# Changing a nanobody against a DUF4440 protein

A tryptophan lies among the aromatic and aliphatic side chains of this site on a DUF4440 domain-containing protein from the Rhodococcus erythropolis group. The binder is a nanobody, and numbering runs sequentially along each chain. All structures and binding outcomes here are computed, not measured.

Target sequence: MTHARTPADLHRLFGGALERRDLEALISLFDDEAVLDMGGELVSGQDNLRDALSAYLALDLTMEISTRSVHESGGIALLAAEWKSAPRTNPSLISEGVSVEVARRQPDGRWLFLVDVPSFGAN

Starting nanobody: QVQLVESGGGLVQAGGSLRLSCAASGFTVGIPAMYWYRQAPGKEREWVAAIASFFNITEYADSVKGRFTISRDNAKNTVYLQMNSLKPEDTAVYYCYVKRRGNYWGQGTQVTVSA

A model of the two together, with the target as the first chain:
């Protein structure tokens, strides 16, 4: 089962796909219209998303993601998560931050990321 | 057409600082991971630093941690490497690199650190 049935499933599925280094599973969690804040630049499009996620996977980092909050109304959800990341070869070099996302429920009941700010408040 | 052009190298005394620039064209530096590598005479090219925008993460080789900082300026489509506390063993040609449907290298900029 690879579909988000609740908004919070998105964080769990994203974390799992990162652990497996499964680029297609990661991409599948995003709405075709998704907009991402890429370190202060807003980007969209599946090619750009693929480039960004592929680049992240190439760094071979661990990632822990913990859902901080979910606020849902009318098929739209606002999510926040705390995350920690470290190189697999040196787990003491921890990077951490907060992500904020908007998710939208699809006609088939799946939830997808529509707006993603993976490092909220960072710049 | 992807192009990378490094600049800012030069001769500096041990303990000094330099800032390298990598001007990019044909793609936006804020999307793919950008890398600095270096190659000393007679040695293989080695990784120095990386910046990835998705989680806004930077990583460094152990030999340069705490001394070097990678950053980017999206408005100028440029990536930087600030090099502080330089040592003679940092002497090398420094290369900017991106992997985006291919492997693209700049032509390099020489950094020479005198004792």
């Amino acid at each position: 089962m690879t579909h988000a049935r609740t908004p919070a499933d998105l964080h769990r599925l994203f974390g799992g796909a990162l652990e497996r280094r499964d680029l297609e599973a990661l991409i599948s969690l995003f709405d075709d219209e998704a907009v991402l804040d890429m370190g202060g630049e807003l980007v969209s499009g599946q090619d750009n998303l693929r480039d960004a996620l592929s680049a992240y996977l190439a760094l071979d980092l661990t990632m822990e993601i913990s859902t901080r909050s979910v606020h849902e109304s009318g098929g739209i959800a606002l999510l926040a998560a705390e995350w920690k990341s470290a190189p697999r070869t040196n787990p003491s070099l921890i990077s951490e931050g907060v992500s904020v996302e908007v998710a939208r429920r699809q006609p088939d009941g799946r939830w997808l990321f529509l707006v993603d700010v993976p490092s909220f408040g960072a710049n | 057409q992807v192009q990378l052009v490094e600049s800012g190298g030069g001769l500096v005394q041990a303990g000094g600082s330099l800032r390298l620039s990598c001007a990019a064209s044909g793609f936006t530096v804020g999307i793919p991971a950008m890398y600095w590598y270096r190659q000393a005479p007679g040695k293989e090219r080695e990784w120095v630093a990386a910046i990835a925008s998705f989680f806004n993460i930077t990583e460094y080789a152990d030999s340069v941690k705490g001394r070097f900082t990678i950053s980017r300026d999206n408005a100028k489509n440029t990536v930087y490497l600030q090099m502080n506390s330089l040592k003679p063993e940092d002497t090398a040609v420094y290369y900017c690199y991106v992997k985006r449907r291919g492997n693209y290298w700049g032509q390099g900029t020489q950094v020479t650190v005198s004792a």

Each step is compared with the reference, the best design so far.

1. Does the Tyr35Val/Phe55Met variant bind more tightly than the starting design? No, predicted binding is weaker, and the reference stays. Binder Phe55, in CDR2, lies against target Phe14, Tyr56, Met63, Trp83 and Pro118, while binder Tyr35 only grazes a helix. The variant cannot be placed reliably. Losing the Phe55 ring may be the cause, but the changes are not separated.

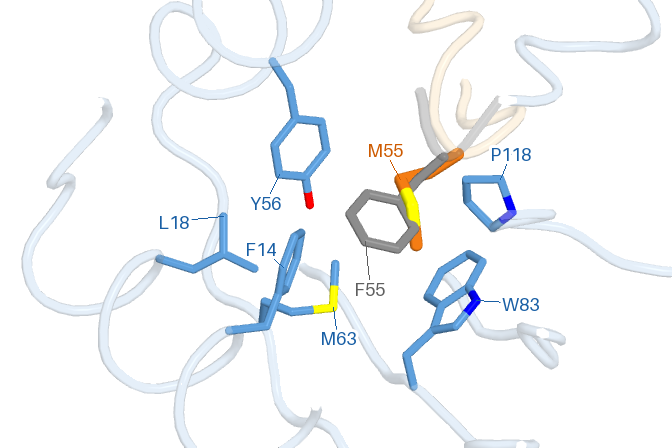
Phe55Met, with the old side chain gray, the new one orange, and target residues including Phe14, Tyr56 and Trp83 blue. Dashes in these pictures mark polar contacts in a single prediction; some don't hold up in repeat predictions, and the text doesn't count them.

2. Were the binder to carry Phe54Tyr, how would it fare? Likely on par with the reference, which is retained. Binder Phe54 sits in a pocket of target Phe14, Leu36, Met38, Ala52, Leu53 and Pro118. Tyrosine keeps most of this packing and hydrogen bonds to target Asp116, a gain perhaps offset by the cost of burying its hydroxyl.

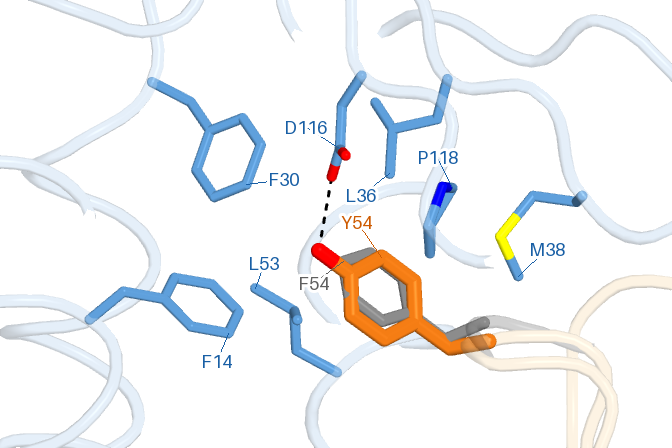
Phe54Tyr with target Phe14, Leu36, Asp116 and Pro118.

3. Does binding rise after Phe54Glu? No, it is predicted to fall sharply. The ring's pocket contacts give way to an uncertain binding mode. A carboxylate is probably costly to bury among hydrophobic side chains, especially near the target's acidic Asp116.

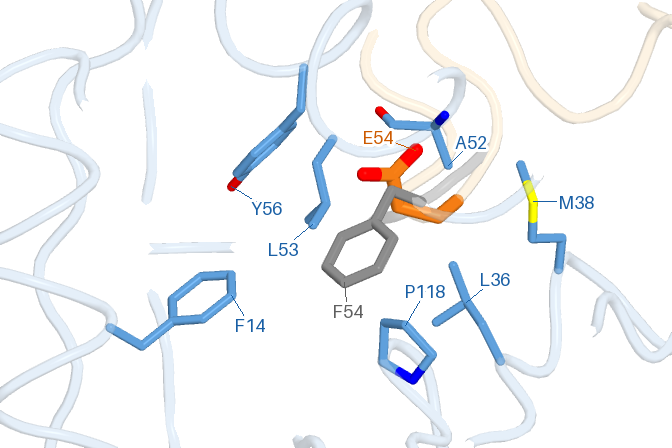
Phe54Glu with target Phe14, Leu36 and Leu53.

4. Does the Thr28Ile/Ser53Val variant bind more tightly? No, modelled binding is weaker. Binder Thr28 only brushes target Glu41, while binder Ser53 rests on target Met38. No dependable arrangement emerges for the variant, so crowding by the branched valine is only a guess.

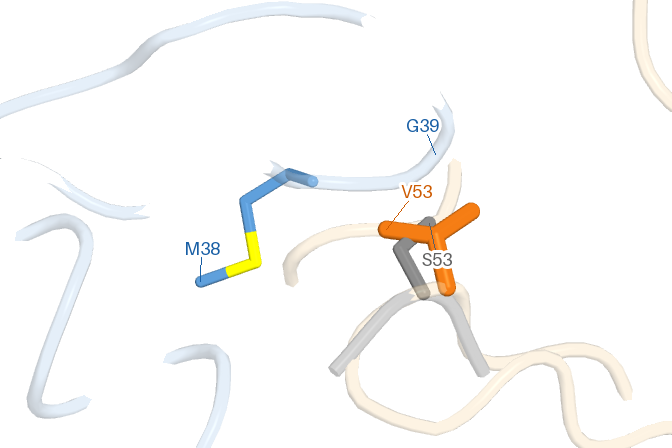
Ser53Val with target Met38 and Gly39.

5. How would the binder fare with Ala33Gly? Likely better, and this becomes the reference. Binder Ala33, in CDR1, presses on target Ala55, which glycine hardly reaches. Binder Ala52 now meets target Tyr56, suggesting that removing the methyl group lets CDR2 settle against the helix.

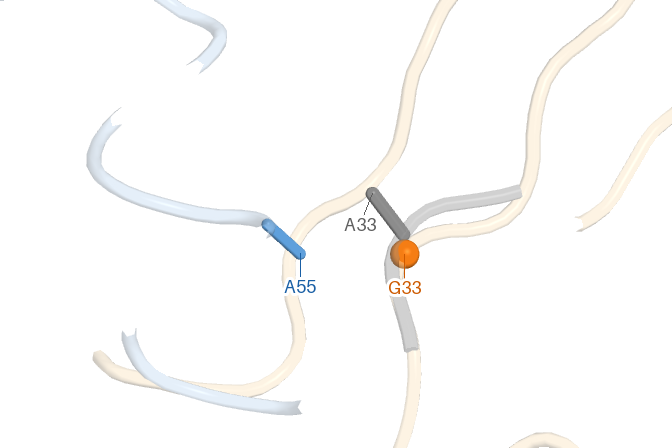
Ala33Gly with target Ala55.

6. Does binding rise after Phe54Leu? No, computed binding falls. Leucine keeps target Leu36, Leu53 and Pro118 and adds Tyr56, but loses Phe14 and Ala52. Although hydrophobic, it seems to fill the pocket less well than a ring.

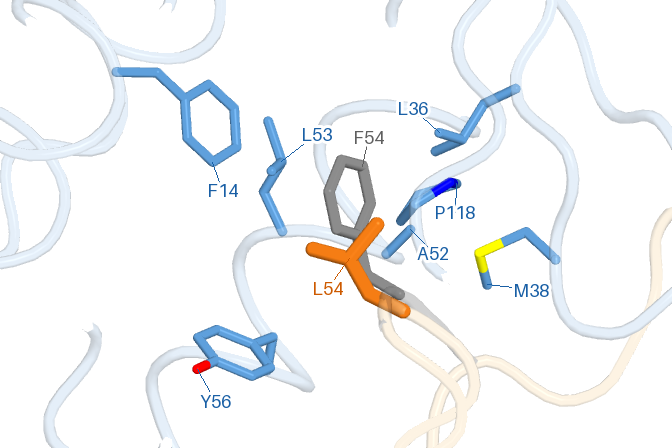
Phe54Leu with target Phe14, Leu36 and Tyr56.

7. Does the Glu59Asn variant bind more tightly? Yes, it is predicted to, and the change is kept. Asparagine preserves this CDR2 position's contacts with target Leu59, Leu61 and Pro87 and adds a hydrogen bond to the Leu59 backbone. Its amide can donate such a bond, unlike a carboxylate, which may explain the gain.

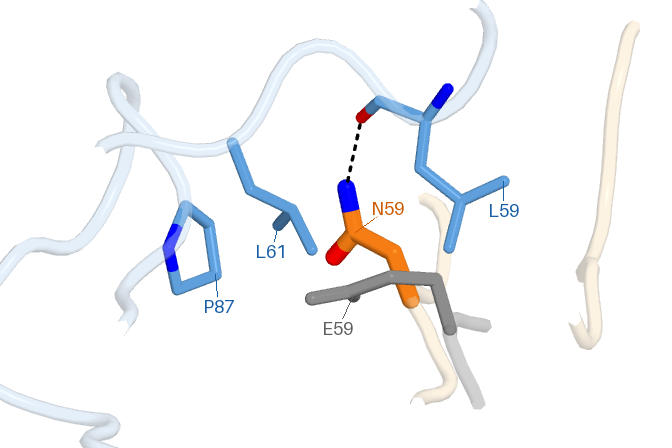
Glu59Asn with target Leu59, Leu61 and Pro87.

8. Were the binder to carry Phe54Val/Phe55Ile/Arg100Gly, how would it fare? Likely far worse than the reference. Both rings facing target Phe14 and Pro118 go, as does the CDR3 arginine that hydrogen bonds to target Asn48 and pairs with Asp51. No trustworthy complex results, and the blame cannot be divided.

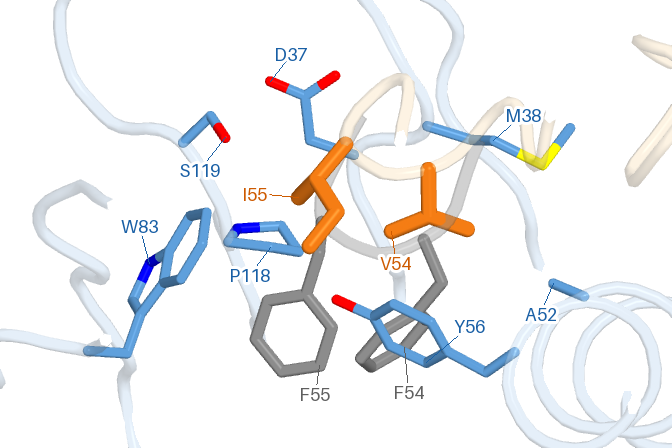
Phe54Val/Phe55Ile with target Met38, Tyr56, Trp83 and Pro118.

9. Does binding rise after Gly33Ala/Phe54Tyr/Ile57Val? Yes, predicted binding rises, and all three changes carry forward. Binder Tyr54 adds a hydrogen bond to target Asp116. Binder Val57 keeps target Tyr56, Leu61 and Trp83 but releases Ser95, and the restored alanine only skims target Ala55. Tyrosine alone makes little difference in step 2, so the credit belongs to the combination.

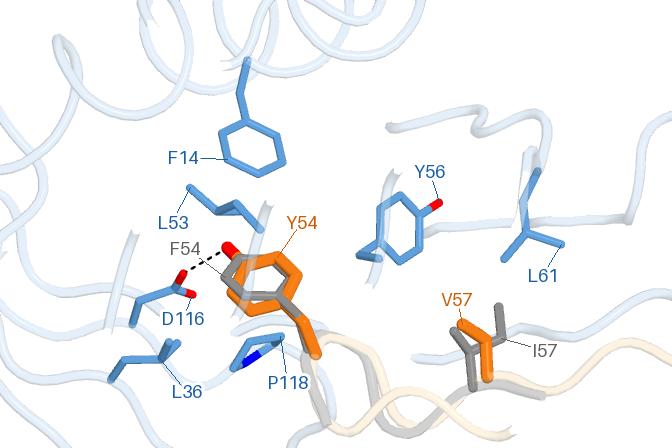
Phe54Tyr/Ile57Val with target Tyr56, Leu61 and Asp116.

10. Does the Arg100Lys variant bind more tightly? No, modelled binding is much weaker. Lysine keeps the salt bridge to target Asp51, but both this position and binder Arg101 lose their hydrogen bonds to target Asn48. Binder Asn74 also loses its bond to the backbone of target Gly39. Charge alone apparently cannot replace arginine's broad, hydrogen-bonding guanidinium group.

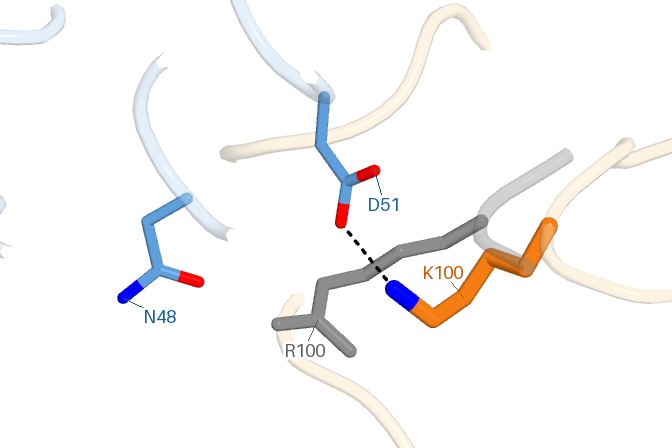
Arg100Lys with target Asn48 and Asp51.

11. How would the binder fare with Ser53Ala/Tyr54Ile/Asn59Glu? Likely far worse. Alanine still touches target Met38, but isoleucine loses target Phe14, Ala52 and Asp116, and glutamate gives up the bond to the target's Leu59 backbone. Weakening two parts of CDR2 together plausibly accounts for the large drop.

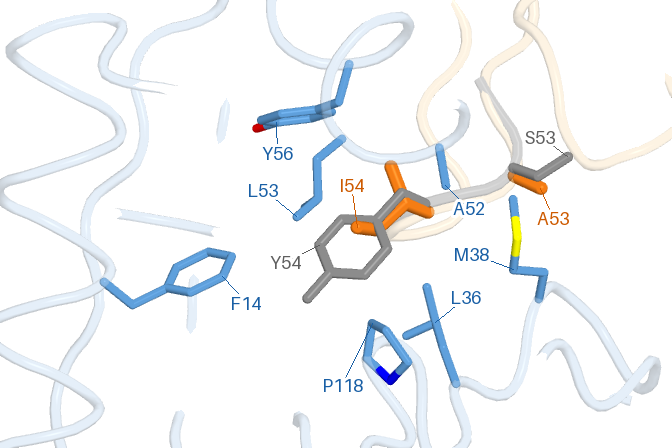
Ser53Ala/Tyr54Ile with target Phe14, Met38 and Leu53.

12. Does binding rise after Ala52Val? No, it is computed to stay flat, so alanine remains. Valine extends this CDR2 contact from target Leu59 to Ala55 and Tyr56. Meanwhile, binder Ala50 leaves target Leu59 and binder Asn59 loses its hydrogen bond, so gains and losses may cancel.

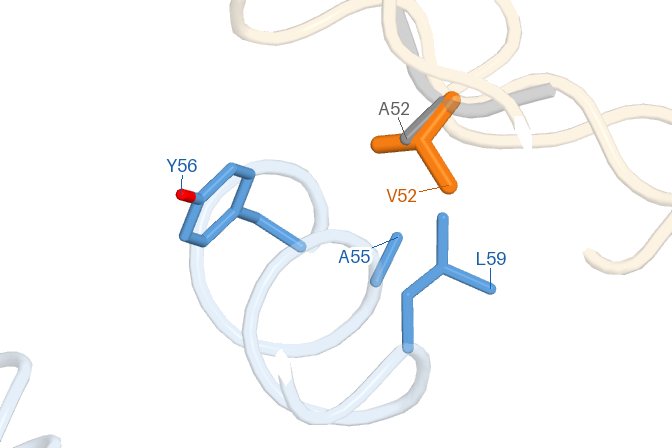
Ala52Val with target Ala55, Tyr56 and Leu59.

13. Does the Ala33Tyr variant bind more tightly? No, predicted binding is much weaker. Alanine lightly touches target Ala55, whereas the tyrosine variant finds no convincing fit. There is probably too little room for a ring against this helix, consistent with step 5.

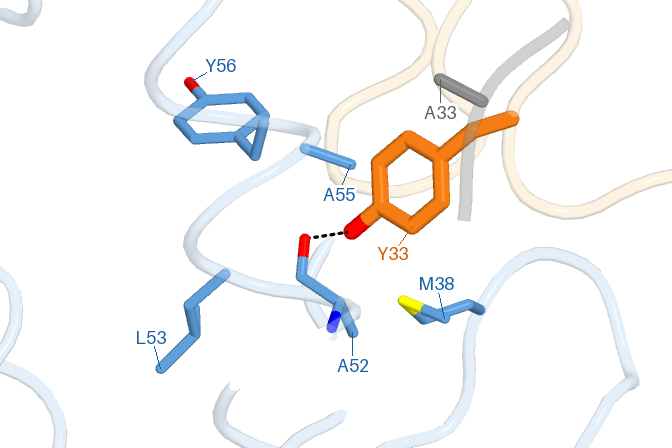
Ala33Tyr with target Ala52, Ala55 and Tyr56.

14. Were the binder to carry Tyr54Ile, how would it fare? Likely worse than the reference. Isoleucine retains target Leu36, Ala52, Leu53 and Tyr56 but loses Phe14, Pro118 and the Asp116 hydrogen bond. Like leucine, it appears too short to span the pocket.

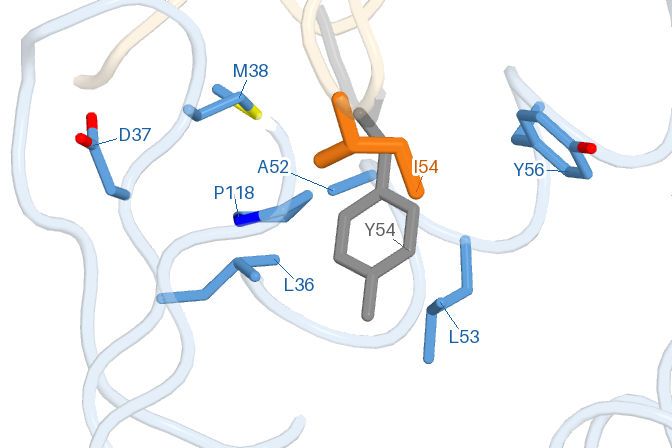
Tyr54Ile with target Leu36, Met38 and Leu53.

15. Does binding rise after Val29Ala/Thr58Ala? Yes, it is predicted to rise, making this the reference. Before and after, binder position 29 only skirts target Glu41 and Asn48, and position 58 grazes target Leu59 and Leu61. Binder Ala52 regains target Tyr56, but the contacts do not clearly explain the improvement.

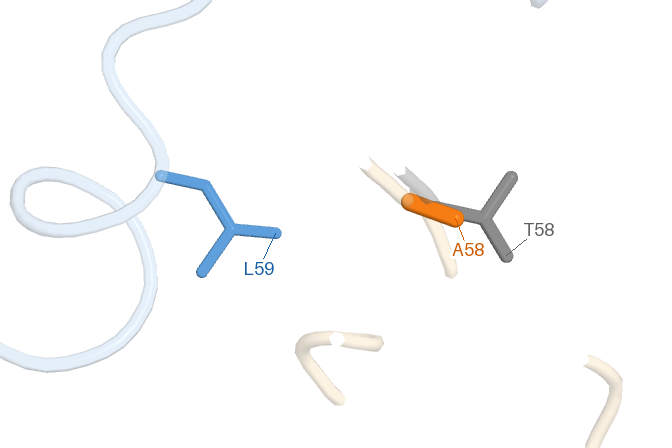
Thr58Ala with target Leu59.

16. Does the Phe55Gly variant bind more tightly? No, computed binding is far weaker, with no reliable placement. Glycine removes the ring lying against target Phe14, Tyr56, Met63, Trp83 and Pro118, presumably leaving a cavity and a looser loop.

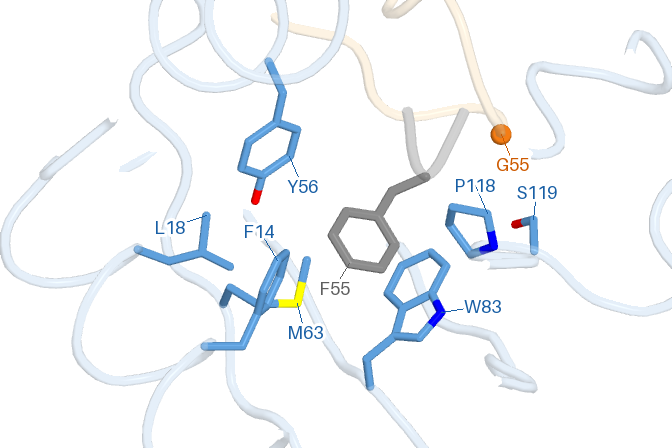
Phe55Gly, laid onto the earlier design's pose, with target Phe14, Met63 and Trp83.

17. How would the binder fare with Ala58Thr/Asn59Glu? Likely worse. Threonine stays peripheral, while glutamate bonds to the backbone of target Asp60 instead of Leu59 and loses target Pro87. Step 7 points to glutamate as a cause, though threonine may contribute.

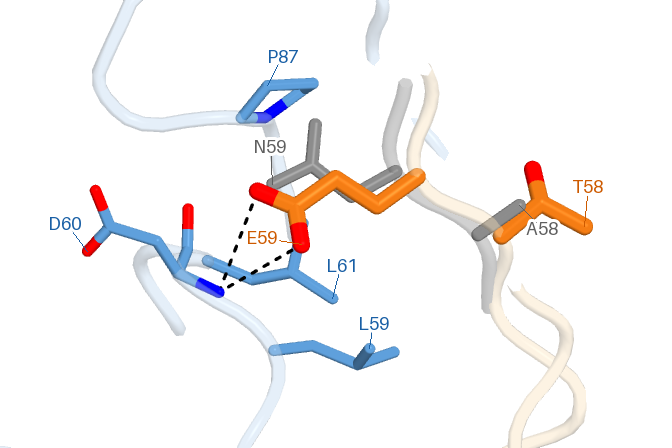
Ala58Thr/Asn59Glu with target Leu59, Asp60, Leu61 and Pro87.

18. Does binding rise after Gly30Asn/Ala50Phe/Val57Tyr? No, it is expected to fall steeply. In the reference, the binder's Gly30 backbone bonds to target Glu41, its Ala50 meets target Leu59, and its Val57 nestles against target Tyr56, Leu61 and Trp83. Enlarging all three leaves the binding mode unresolved, perhaps through crowding.

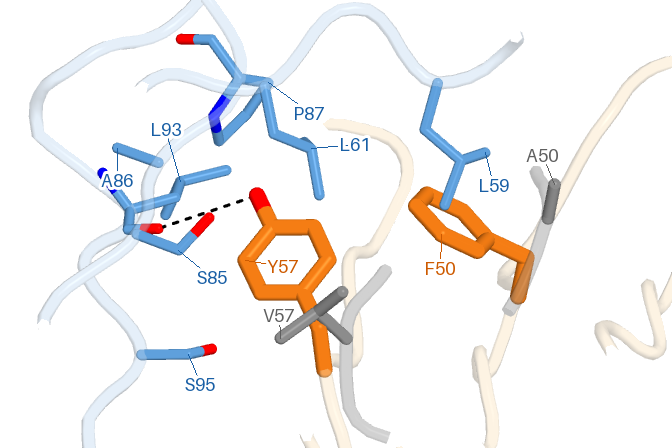
Ala50Phe/Val57Tyr with target Leu59, Leu61 and Pro87.

The best design overall comes from step 15 and is predicted to bind far better than the start, with a confidently modelled interface. It carries Val29Ala/Phe54Tyr/Ile57Val/Thr58Ala/Glu59Asn.

Final nanobody: QVQLVESGGGLVQAGGSLRLSCAASGFTAGIPAMYWYRQAPGKEREWVAAIASYFNVANYADSVKGRFTISRDNAKNTVYLQMNSLKPEDTAVYYCYVKRRGNYWGQGTQVTVSA

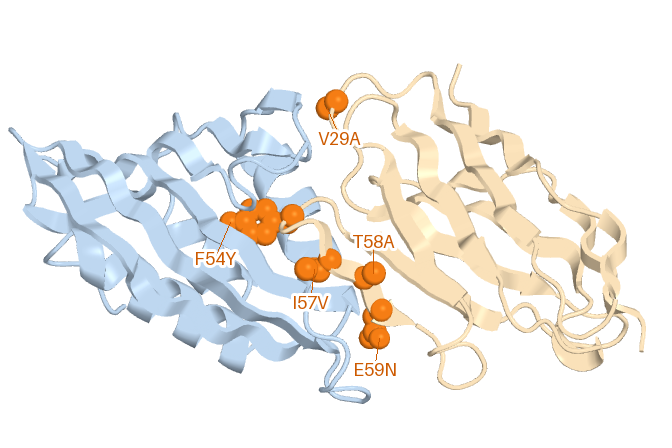
The final complex, with the target pale blue, the binder pale orange and side chains that differ from the start as orange spheres.

For this target, the predictions favor neighboring aromatic rings in CDR2. Binder position 54 suits phenylalanine or tyrosine, both of which reach target Phe14, and position 55 suits phenylalanine against target Trp83. Beside them, binder position 57 accommodates valine or isoleucine. The favored polar anchors are binder Asn59, bonded to the target's Leu59 backbone, and binder Arg100, which works with Arg101 at target Asn48 and Asp51.

The predictions also favor a small residue at binder position 33 and, as a pair, alanines at 29 and 58. They argue against an acidic or aliphatic side chain at 54, losing the ring at 55, glutamate at 59, lysine at 100, a bulky ring at 33, and enlarging 30, 50 and 57 together.